# Mutating a nanobody against the head-to-tail stopper

The surface this nanobody covers on the head-to-tail stopper, a protein from Actinomycetes, is made of β-strands and their adjoining loops. It is largely polar, with charged side chains lying among threonines and small nonpolar patches.

Target sequence: MIGRLYQQQVTIEPFTGEGANGALYGAAVTVRCRVQEAETYKRGRDGSADRHEVTETTTVYMPLATECPPRSRITLPSGQVGTATEVHRRAVPARMAHLEVHVV

Starting nanobody: QVQLQESGGGLVEAGGSLRLSCLGSGLISSLIWLGWFRQAPGKEREFVASIPSGGGITNYADSVKGRFTISRDNAKNTVYLQMSSLKPEDTAVYYCAGRPSGRNLVWGQGTQVTVSS

Backbone model:
């Protein structure tokens, strides 16, 4: 069970929609997870190979059933707050089923 | 809404122990994240320890693991930082912080900890 690797916790305020005054969020939920920080390299906007932008991203692995739609607000163990940008459902194989949530 | 006030700082010898307290003026149970930071002179404020609202898994900076323990007592509306085996490099202003849902971090005013060699 992939859940045995979840030795950390994050707090999620799920994005629920757009209101008149900006994004709306549901009640905060704390979930067990694994937090992985990594640097991501990408090519510059002008297509030049000599132009690189280093973007640090955080990936959070959490149970598949977790409510964490894109744009959800994530409070990391360090207290840093990020926004879920990509949420990938990894359902196969079932014993490794999880959400992979990219946070910026 | 919630205001945080640290106490318990002071001068302590290396190898000693000290317990910091952080008292809330509103319910700390309403905060989705609680933690301690510290800032030494000339350095950036750095993370020390955190505890989520439900009291689940605590997190620590590598530099304090095994020496510091964060805990909370919702009945007393207080979060604690128990510091042991203190070193001169632990000298800093220690700040309590909390995160209300939907809002930015709330910070205490800080308490000075000085560890003499």
């Amino acid at each position: 069970m992939i859940g045995r690797l979840y030795q950390q916790q994050v707090t999620i305020e799920p994005f629920t929609g757009e209101g008149a005054n900006g994004a709306l969020y549901g009640a905060a939920v704390t979930v067990r997870c694994r937090v992985q920080e990594a640097e991501t390299y990408k090519r510059g906007r002008d297509g030049s190979a000599d132009r690189h932008e280093v973007t640090e991203t955080t990936t959070v692995y959490m149970p598949l059933a977790t409510e964490c739609p894109p744009r959800s607000r994530i409070t990391l163990p360090s207290g840093q707050v990020g926004t879920a940008t990509e949420v990938h459902r990894r359902a196969v194989p079932a014993r490794m089923a999880h959400l992979e949530v990219h946070v910026v | 809404q919630v205001q945080l006030q640290e106490s318990g700082g002071g001068l302590v010898e290396a190898g000693g122990s000290l317990r910091l307290s952080c008292l809330g003026s509103g319910l700390i149970s309403s905060l989705i994240w609680l933690g301690w930071f510290r800032q030494a002179p000339g350095k950036e404020r750095e993370f020390v320890a955190s505890i989520p609202s439900g009291g689940g898994i605590t997190n620590y900076a590598d530099s304090v693991k095994g020496r510091f323990t964060i805990s909370r007592d919702n009945a007393k509306n207080t979060v604690y930082l128990q510091m042991s085996s203190l070193k001169p490099e632990d000298t800093a202003v220690y700040y309590c912080a909390g995160r209300p849902s939907g809002r930015n971090l709330v910070w205490g005013q800080g308490t000075q900890v000085t560890v003499s060699s």

Residues are numbered sequentially along each chain, not by an antibody scheme. All structures and outcomes are computed rather than measured, with each mutation's effect inferred from a predicted interface.

At the start, the binder's CDR1 rests Ile32 on target Thr11 and Trp33 on target Thr75, Ser78 and Gly79, while framework Phe47 also meets Ser78. CDR2 reaches the target's Gln7–Gln9 strand and Pro77, and CDR3 makes polar contacts around target Glu13. Each mutant is built from, and compared with, the best design so far, called the parent.

## P52W+I57T+R99L+N104P

This mutant is predicted to bind the target worse than the parent. In the parent, CDR3 Arg99 forms a salt bridge with target Glu13 and a hydrogen bond with Thr75, and leucine can make neither. In CDR2, threonine offers less nonpolar surface than Ile57, and tryptophan is far bulkier than Pro52, which lies on target Gln9. Binder Asn104 has no persistent contact. The mutant has no reliable placement on the target, and the cause cannot be isolated.

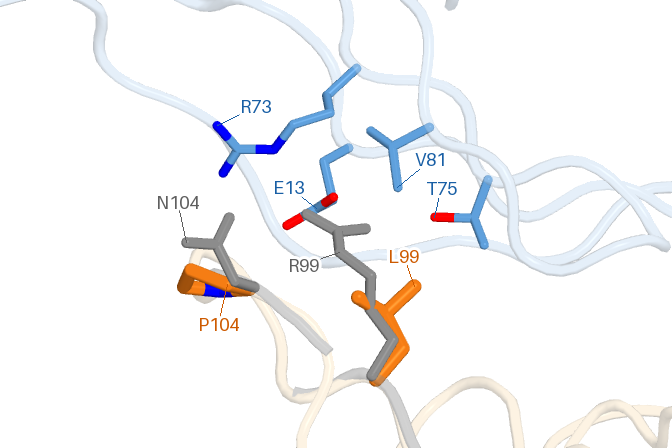
R99L and N104P overlaid on the parent's pose near target Glu13, Arg73, Thr75 and Val81, with old side chains gray, new ones orange and target residues blue. Only one of the repeated predictions is pictured each time, with dashes for its possible hydrogen bonds; some don't hold up in repeat predictions, and the text doesn't count them.

## I32F+I57R+R99K+G102Y

Introduce I32F+I57R+R99K+G102Y and the prediction is a decline in binding. Lysine keeps the charge of binder Arg99 but lacks its flat, hydrogen-bonding guanidinium group. Binder Ile57 packs against target Gln7, Gln8, Gln9 and Arg32, so an arginine there could meet a like charge. Aromatic rings at binder positions 32 and 102 add bulk beside target Thr11 and Glu13. With the binding geometry uncertain, these remain possible explanations.

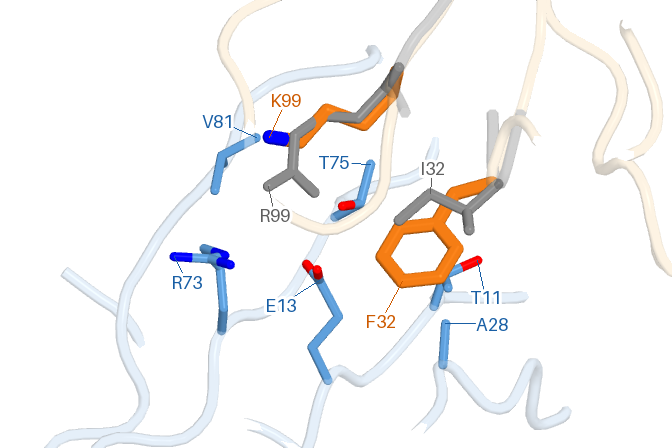
R99K and I32F superimposed on the parent's pose, with target Thr11, Glu13, Arg73 and Thr75.

## I32Y+S50W+R99Q+G102D

Predicted binding deteriorates after I32Y+S50W+R99Q+G102D, and no dependable complex emerges. CDR2 Ser50 hydrogen-bonds to the backbone of target Pro77, a role that bulky tryptophan is unlikely to fill. CDR3 loses a positive charge and gains a negative one, both near acidic target Glu13. Tyrosine may also crowd the spot where binder Ile32 meets target Thr11.

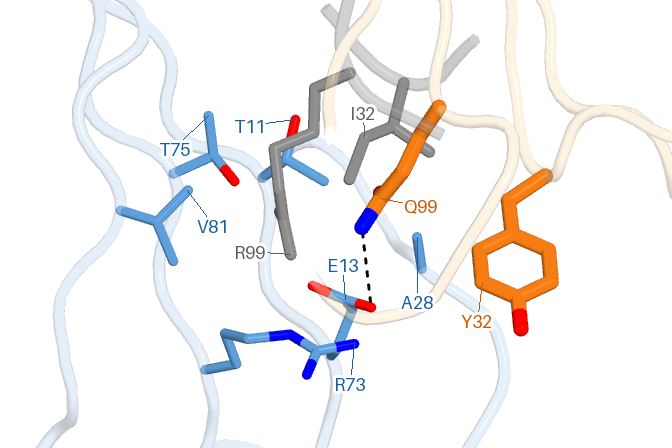
R99Q and I32Y beside target Thr11, Glu13, Arg73 and Thr75.

## P52N+G56D+S101P

The P52N+G56D+S101P mutant is predicted to bind less avidly than the parent. Proline removes the hydroxyl of binder Ser101, which hydrogen-bonds to target Glu13, and restricts the CDR3 backbone. Asparagine replaces the nonpolar ring of binder Pro52 against target Gln9, a residue that binder Gly56 only grazes. The new side chains cannot be placed with confidence.

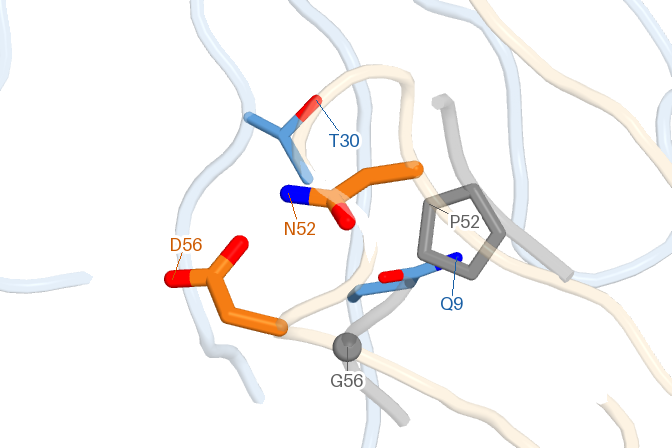
P52N and G56D near target Gln9 and Thr30.

## N59Y

All told, the N59Y mutant is predicted to bind the target more strongly. CDR2 Asn59 packs against target Pro77, and Tyr59 keeps the same partner. Aromatic rings often sit well against proline, so a better fit is plausible, although the contacts alone do not explain the gain. This mutant becomes the parent.

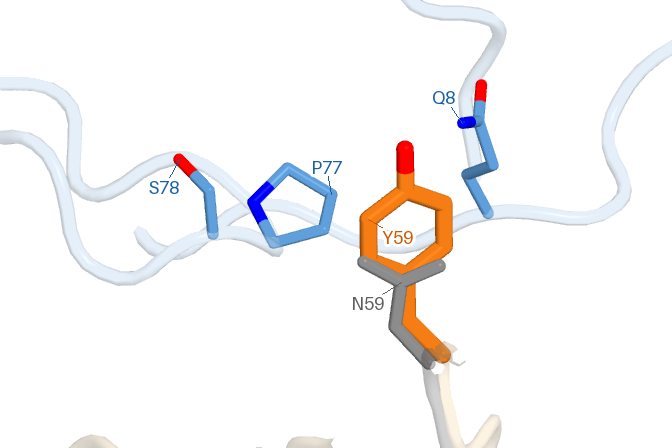
N59Y with target Gln8, Pro77 and Ser78.

## I32L+P52G+Y59L+S101R

This mutant is expected to bind much worse than the parent, and its orientation on the target is unresolved. Glycine removes the ring that binder Pro52 rests on target Gln9 and Thr30, while leucine replaces the binder's aromatic partner for target Pro77. Leu32 reshapes the contact with target Thr11. Arg101 could in principle pair with target Glu13, but it would also approach target Arg73.

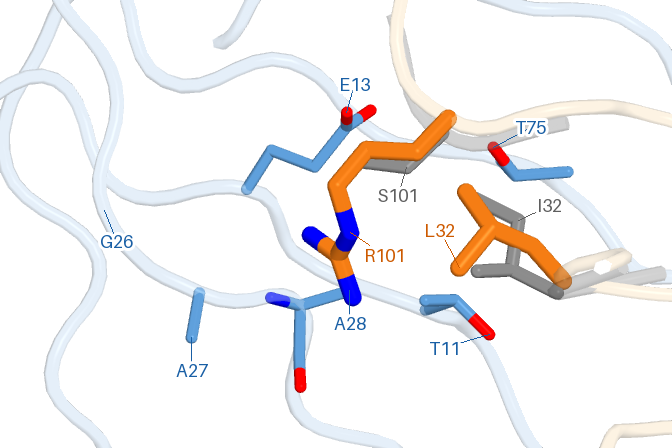
I32L and S101R laid over the parent's pose near target Thr11, Glu13 and Ala28.

## S50A+S53I+G56L+S101R

Introduce S50A+S53I+G56L+S101R and a steep decline in binding is expected. Alanine cannot make the hydrogen bond from binder Ser50 to the backbone of target Pro77, and arginine again replaces the short link from binder Ser101 to target Glu13. Isoleucine and leucine enlarge CDR2 positions that only skim target Thr30 and Gln9. No well-defined interface results.

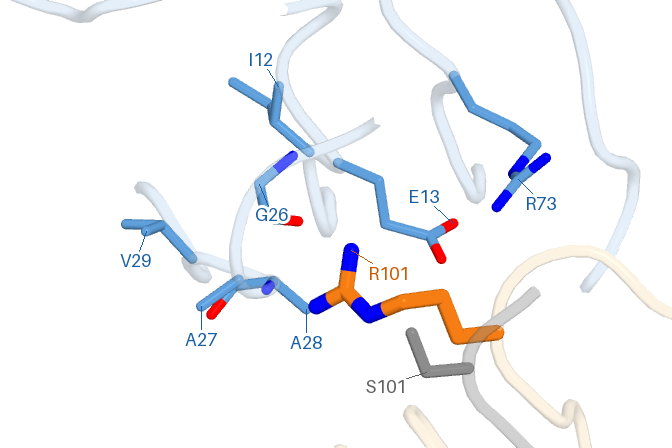
S101R overlaid on the parent's pose, with target Glu13, Gly26, Ala28 and Arg73.

## I32L

Modelled binding deteriorates sharply after I32L alone. Binder Ile32 packs against target Thr11, whereas Leu32 has no trustworthy position. The two side chains have the same atoms, but isoleucine branches at the β-carbon and leucine one carbon farther out. In this parent, that difference in shape apparently matters, though the contacts do not reveal why.

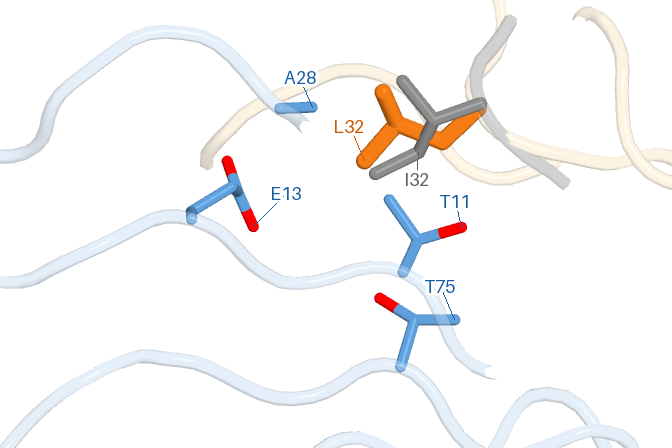
I32L superimposed on the parent's pose beside target Thr11, Glu13, Ala28 and Thr75.

## S50G+P52L+G56E+I57T

The S50G+P52L+G56E+I57T mutant is predicted to bind far less avidly than the parent. All of its mutations lie in CDR2. Glycine gives up the hydroxyl that reaches target Pro77, and threonine shrinks the side chain covering the target's Gln7–Gln9 strand. Leu52 and Glu56 may also shift the loop beside target Gln9, but the modelled complex is too uncertain to tell.

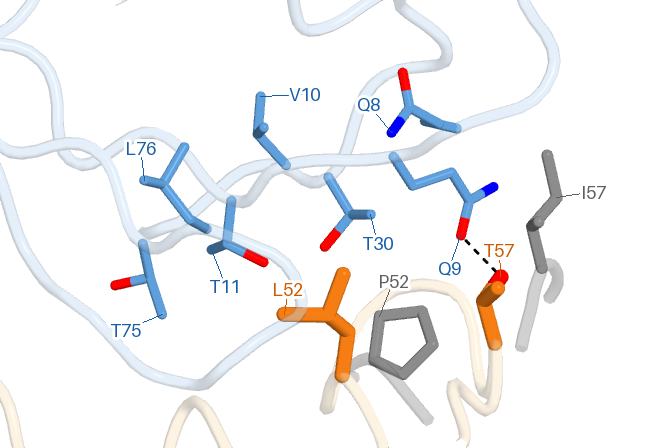
I57T and P52L near target Gln8, Gln9, Thr11 and Thr30.

## S50D+G56P+Y59V+S101Y

All told, this mutant is predicted to bind much more weakly, with no settled docking arrangement. Binder Ser50 probably donates its hydrogen bond to the carbonyl of target Pro77, which a charged aspartate cannot do. Valine offers that proline less surface than binder Tyr59, and Pro56 constrains CDR2. Tyr101 replaces a serine bonded to target Glu13, but its effect cannot be separated from the others.

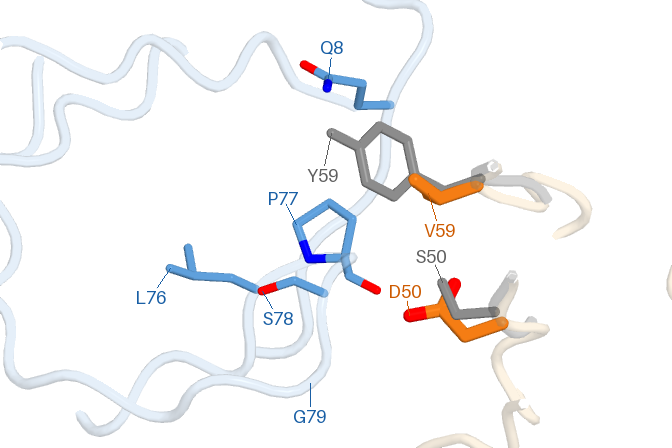
Y59V and S50D laid over the parent's pose near target Leu76, Pro77 and Ser78.

## G102F

The G102F mutant is expected to bind the target far worse. CDR3 Gly102 starts out hydrogen-bonded to target Glu13 through its backbone, and the mutant gives no credible complex. Since phenylalanine leaves that backbone group available, the rigid phenyl ring may instead fit poorly here or alter the path of the loop.

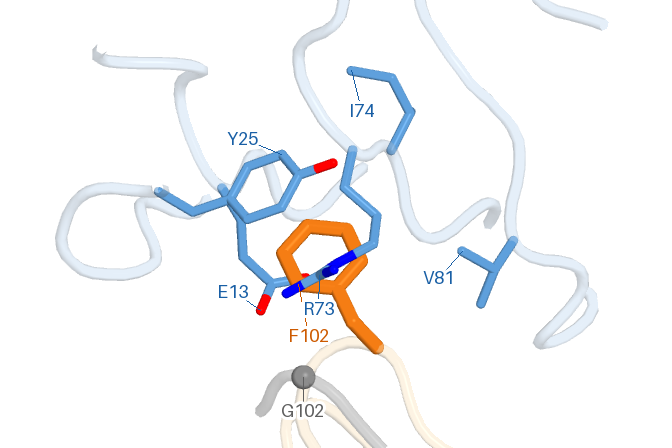
G102F overlaid on the parent's pose, with target Glu13, Tyr25, Arg73 and Val81.

## R99H

Introduce R99H and the computed result is a large decline in binding. In the parent, binder Arg99 pairs with target Glu13, hydrogen-bonds to Thr75 and packs against Val81, despite lying near positively charged Arg73. Histidine is shorter and mostly neutral, and may be unable to span these partners. Its own contacts cannot be established.

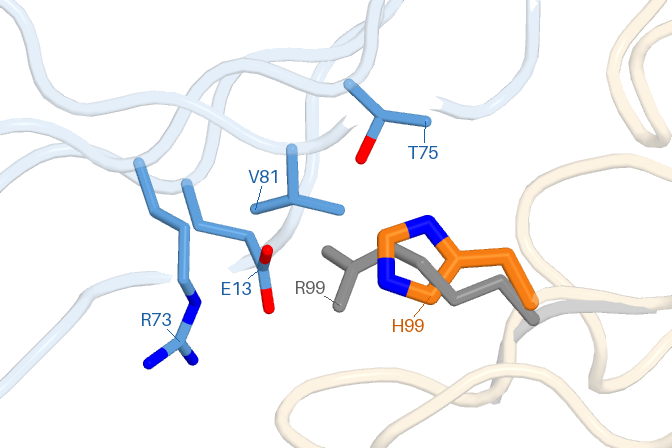
R99H superimposed on the parent's pose among target Glu13, Arg73, Thr75 and Val81.

## S53Y

Predicted binding deteriorates greatly after S53Y, leaving the binder without a clear position. CDR2 Ser53 only brushes target Thr30, so lost contacts explain little. A large ring here may crowd the target or disturb neighboring CDR2 residues. A position at the edge of an interface is not necessarily free to vary.

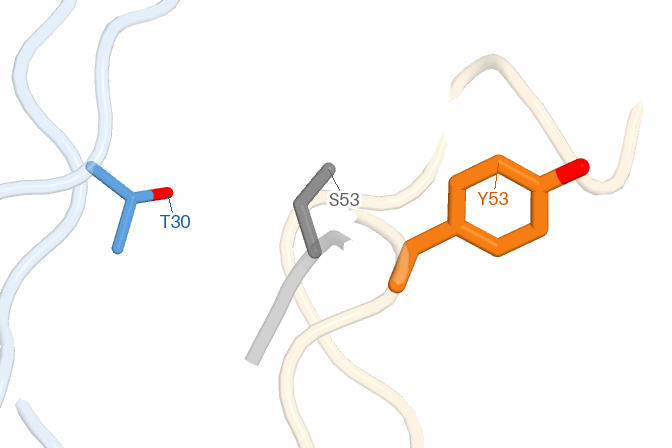
S53Y laid over the parent's pose beside target Thr30.

## I32L+P52F+G54Q+G56D

The I32L+P52F+G54Q+G56D mutant is predicted to bind more avidly than the parent. Where binder Pro52 touches target Gln9 and Thr30, Phe52 also reaches Val10, Thr11, Thr75, Leu76 and Pro77, bridging the target's strands. Binder Leu32 keeps target Thr11 and adds Glu13 and Ala28. Binder Gln54 and Asp56 make only glancing contacts. Elsewhere in the binder, Trp33 gains packing on target Pro77 and Arg99 on Thr75, although Arg99 loses its salt bridge to Glu13.

Broader packing plausibly outweighs that loss, but no single mutation can take the credit. I32L alone is strongly unfavorable in the same parent, so its effect appears to depend on the accompanying changes. All four mutations pass into the new parent.

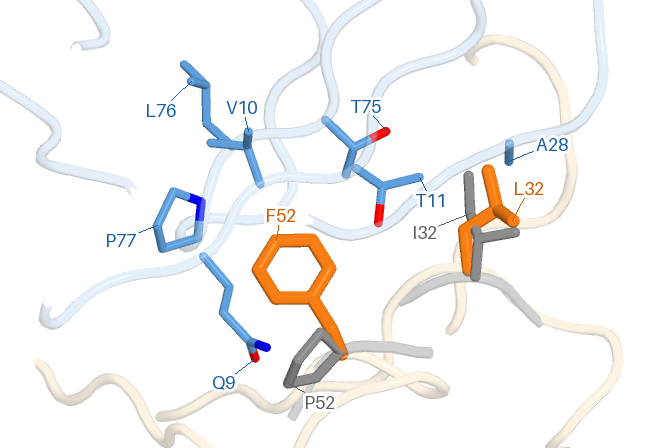
P52F and I32L with target Gln9, Val10, Thr11, Ala28, Thr75 and Pro77.

## L32T+S50I+Q54S+S101K

All told, this mutant is expected to bind far more weakly than the parent. Threonine shortens the side chain that binder Leu32 spreads over target Thr11, Glu13 and Ala28, and Ile50 has no hydroxyl for target Pro77. Binder Ser101 now hydrogen-bonds to both target Glu13 and Arg73, so lysine could attract one while repelling the other. Q54S alters only a marginal contact. The model offers no firm arrangement against which to check these ideas.

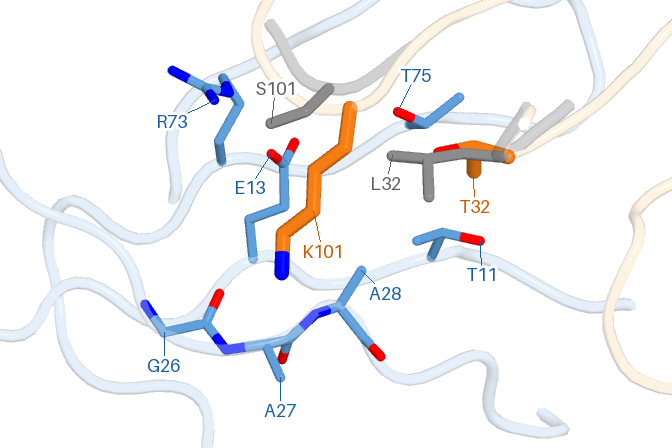
L32T and S101K overlaid on the parent's pose near target Thr11, Glu13, Ala28 and Arg73.

## Y59N+S101Y+G102L

The Y59N+S101Y+G102L mutant is expected to bind the target better. Binder Tyr101 gives up serine's hydrogen bonds to target Glu13 and Arg73, but packs against Glu13, Gly26 and Ala28 and hydrogen-bonds to the backbone of Tyr25 and Gly26. Binder Gly102 makes only faint contact in the parent, whereas Leu102 packs against target Glu13 and Tyr25 and restores the backbone hydrogen bond to Glu13. The restored binder Asn59 still rests on target Pro77.

Binder Phe52 loses its packing on target Leu76, and Arg99 on Thr75. The wider CDR3 footprint is the likeliest source of the gain, though the mutations are not tested separately. Leucine may adapt where phenylalanine at 102 does not, but the parents also differ. This mutant becomes the parent.

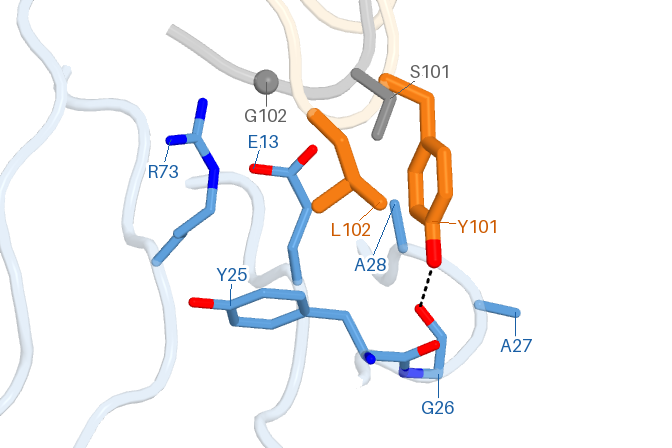
S101Y and G102L beside target Glu13, Tyr25, Gly26, Ala28 and Arg73.

## L32F+D56K+Y101N

Introduce L32F+D56K+Y101N and the prediction is a severe decline in binding, with no convincing placement. Asparagine is probably too short to reproduce the packing and hydrogen bonds of binder Tyr101 around target Tyr25–Ala28. Phenylalanine may overfill the site of binder Leu32. Lysine reverses the charge of binder Asp56, which lies at the fringe of target Gln9 and Arg32.

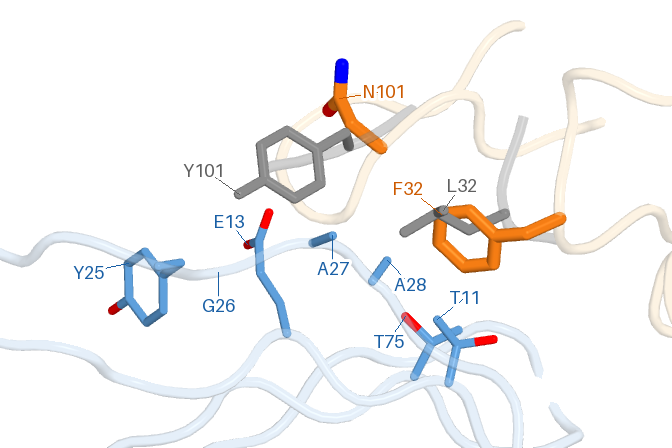
Y101N and L32F with target Thr11, Glu13, Tyr25, Gly26 and Ala28.

## L32Q+F52L+G55Q

Computed binding deteriorates markedly after L32Q+F52L+G55Q. Leucine lacks the broad face that binder Phe52 lays across the target's strands, and glutamine puts a polar amide where binder Leu32 packs. Gln55 replaces a flexible glycine that just grazes target Gln9. Poorer packing is a reasonable inference, although the mutant's contacts remain undetermined. The parent is retained.

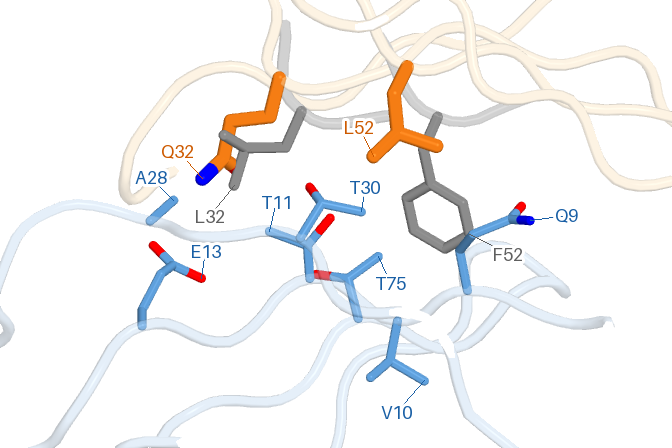
F52L and L32Q near target Gln9, Thr11, Glu13, Thr30 and Thr75.

## The resulting design

The best design overall is the Y59N+S101Y+G102L mutant, which differs from the start by I32L+P52F+G54Q+G56D+S101Y+G102L. Its interface is modelled with confidence, and it is predicted to bind far better than the starting nanobody.

Final sequence: QVQLQESGGGLVEAGGSLRLSCLGSGLISSLLWLGWFRQAPGKEREFVASIFSQGDITNYADSVKGRFTISRDNAKNTVYLQMSSLKPEDTAVYYCAGRPYLRNLVWGQGTQVTVSS

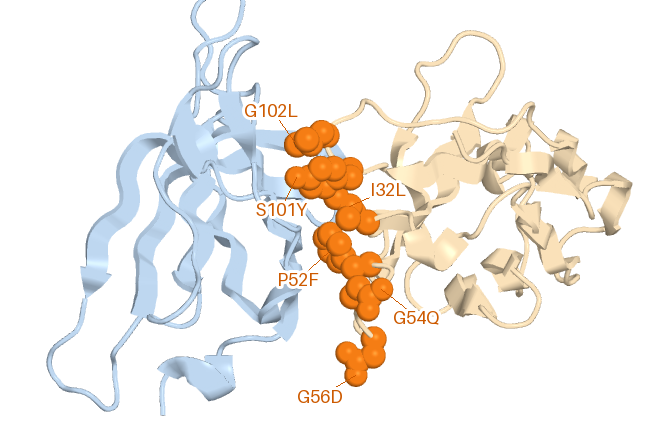
The final complex, with the target pale blue, the binder pale orange and side chains that differ from the start shown as orange spheres.

## What this target wants from a binder

The predictions favor broad packing across the target's strands, supported by hydrogen bonds to its backbone. Binder Phe52 spans target Gln9–Thr11, Thr30, Thr75 and Pro77, with an aliphatic Leu32 alongside and Ile57 covering Gln7–Gln9. Around the target's Pro77 loop, the favored binders keep Trp33, Phe47 and the small hydroxyl side chain of Ser50. Binder position 59 accommodates asparagine or tyrosine, with tyrosine preferred in the only direct comparison.

In CDR3, the predictions favor Tyr101 and Leu102 together, covering target Glu13 and the Tyr25–Ala28 stretch. They also favor keeping Arg99, possibly for its reach: in the final design it has no salt bridge, but packs against target Val81 and hydrogen-bonds to the backbone of Gly79.

The clearest changes to avoid, each tested alone in an earlier parent, are histidine at binder position 99, tyrosine at 53, phenylalanine at 102 and leucine at 32 without its accompanying CDR2 mutations. Replacing Ser50 or Ile57, making position 32 aromatic or polar, and putting a positive charge at 101 also fare poorly, though only combinations test them. Because leucine at 32 and tyrosine at 101 occur in both favored and disfavored mutants, each side chain is best judged together with its neighbors.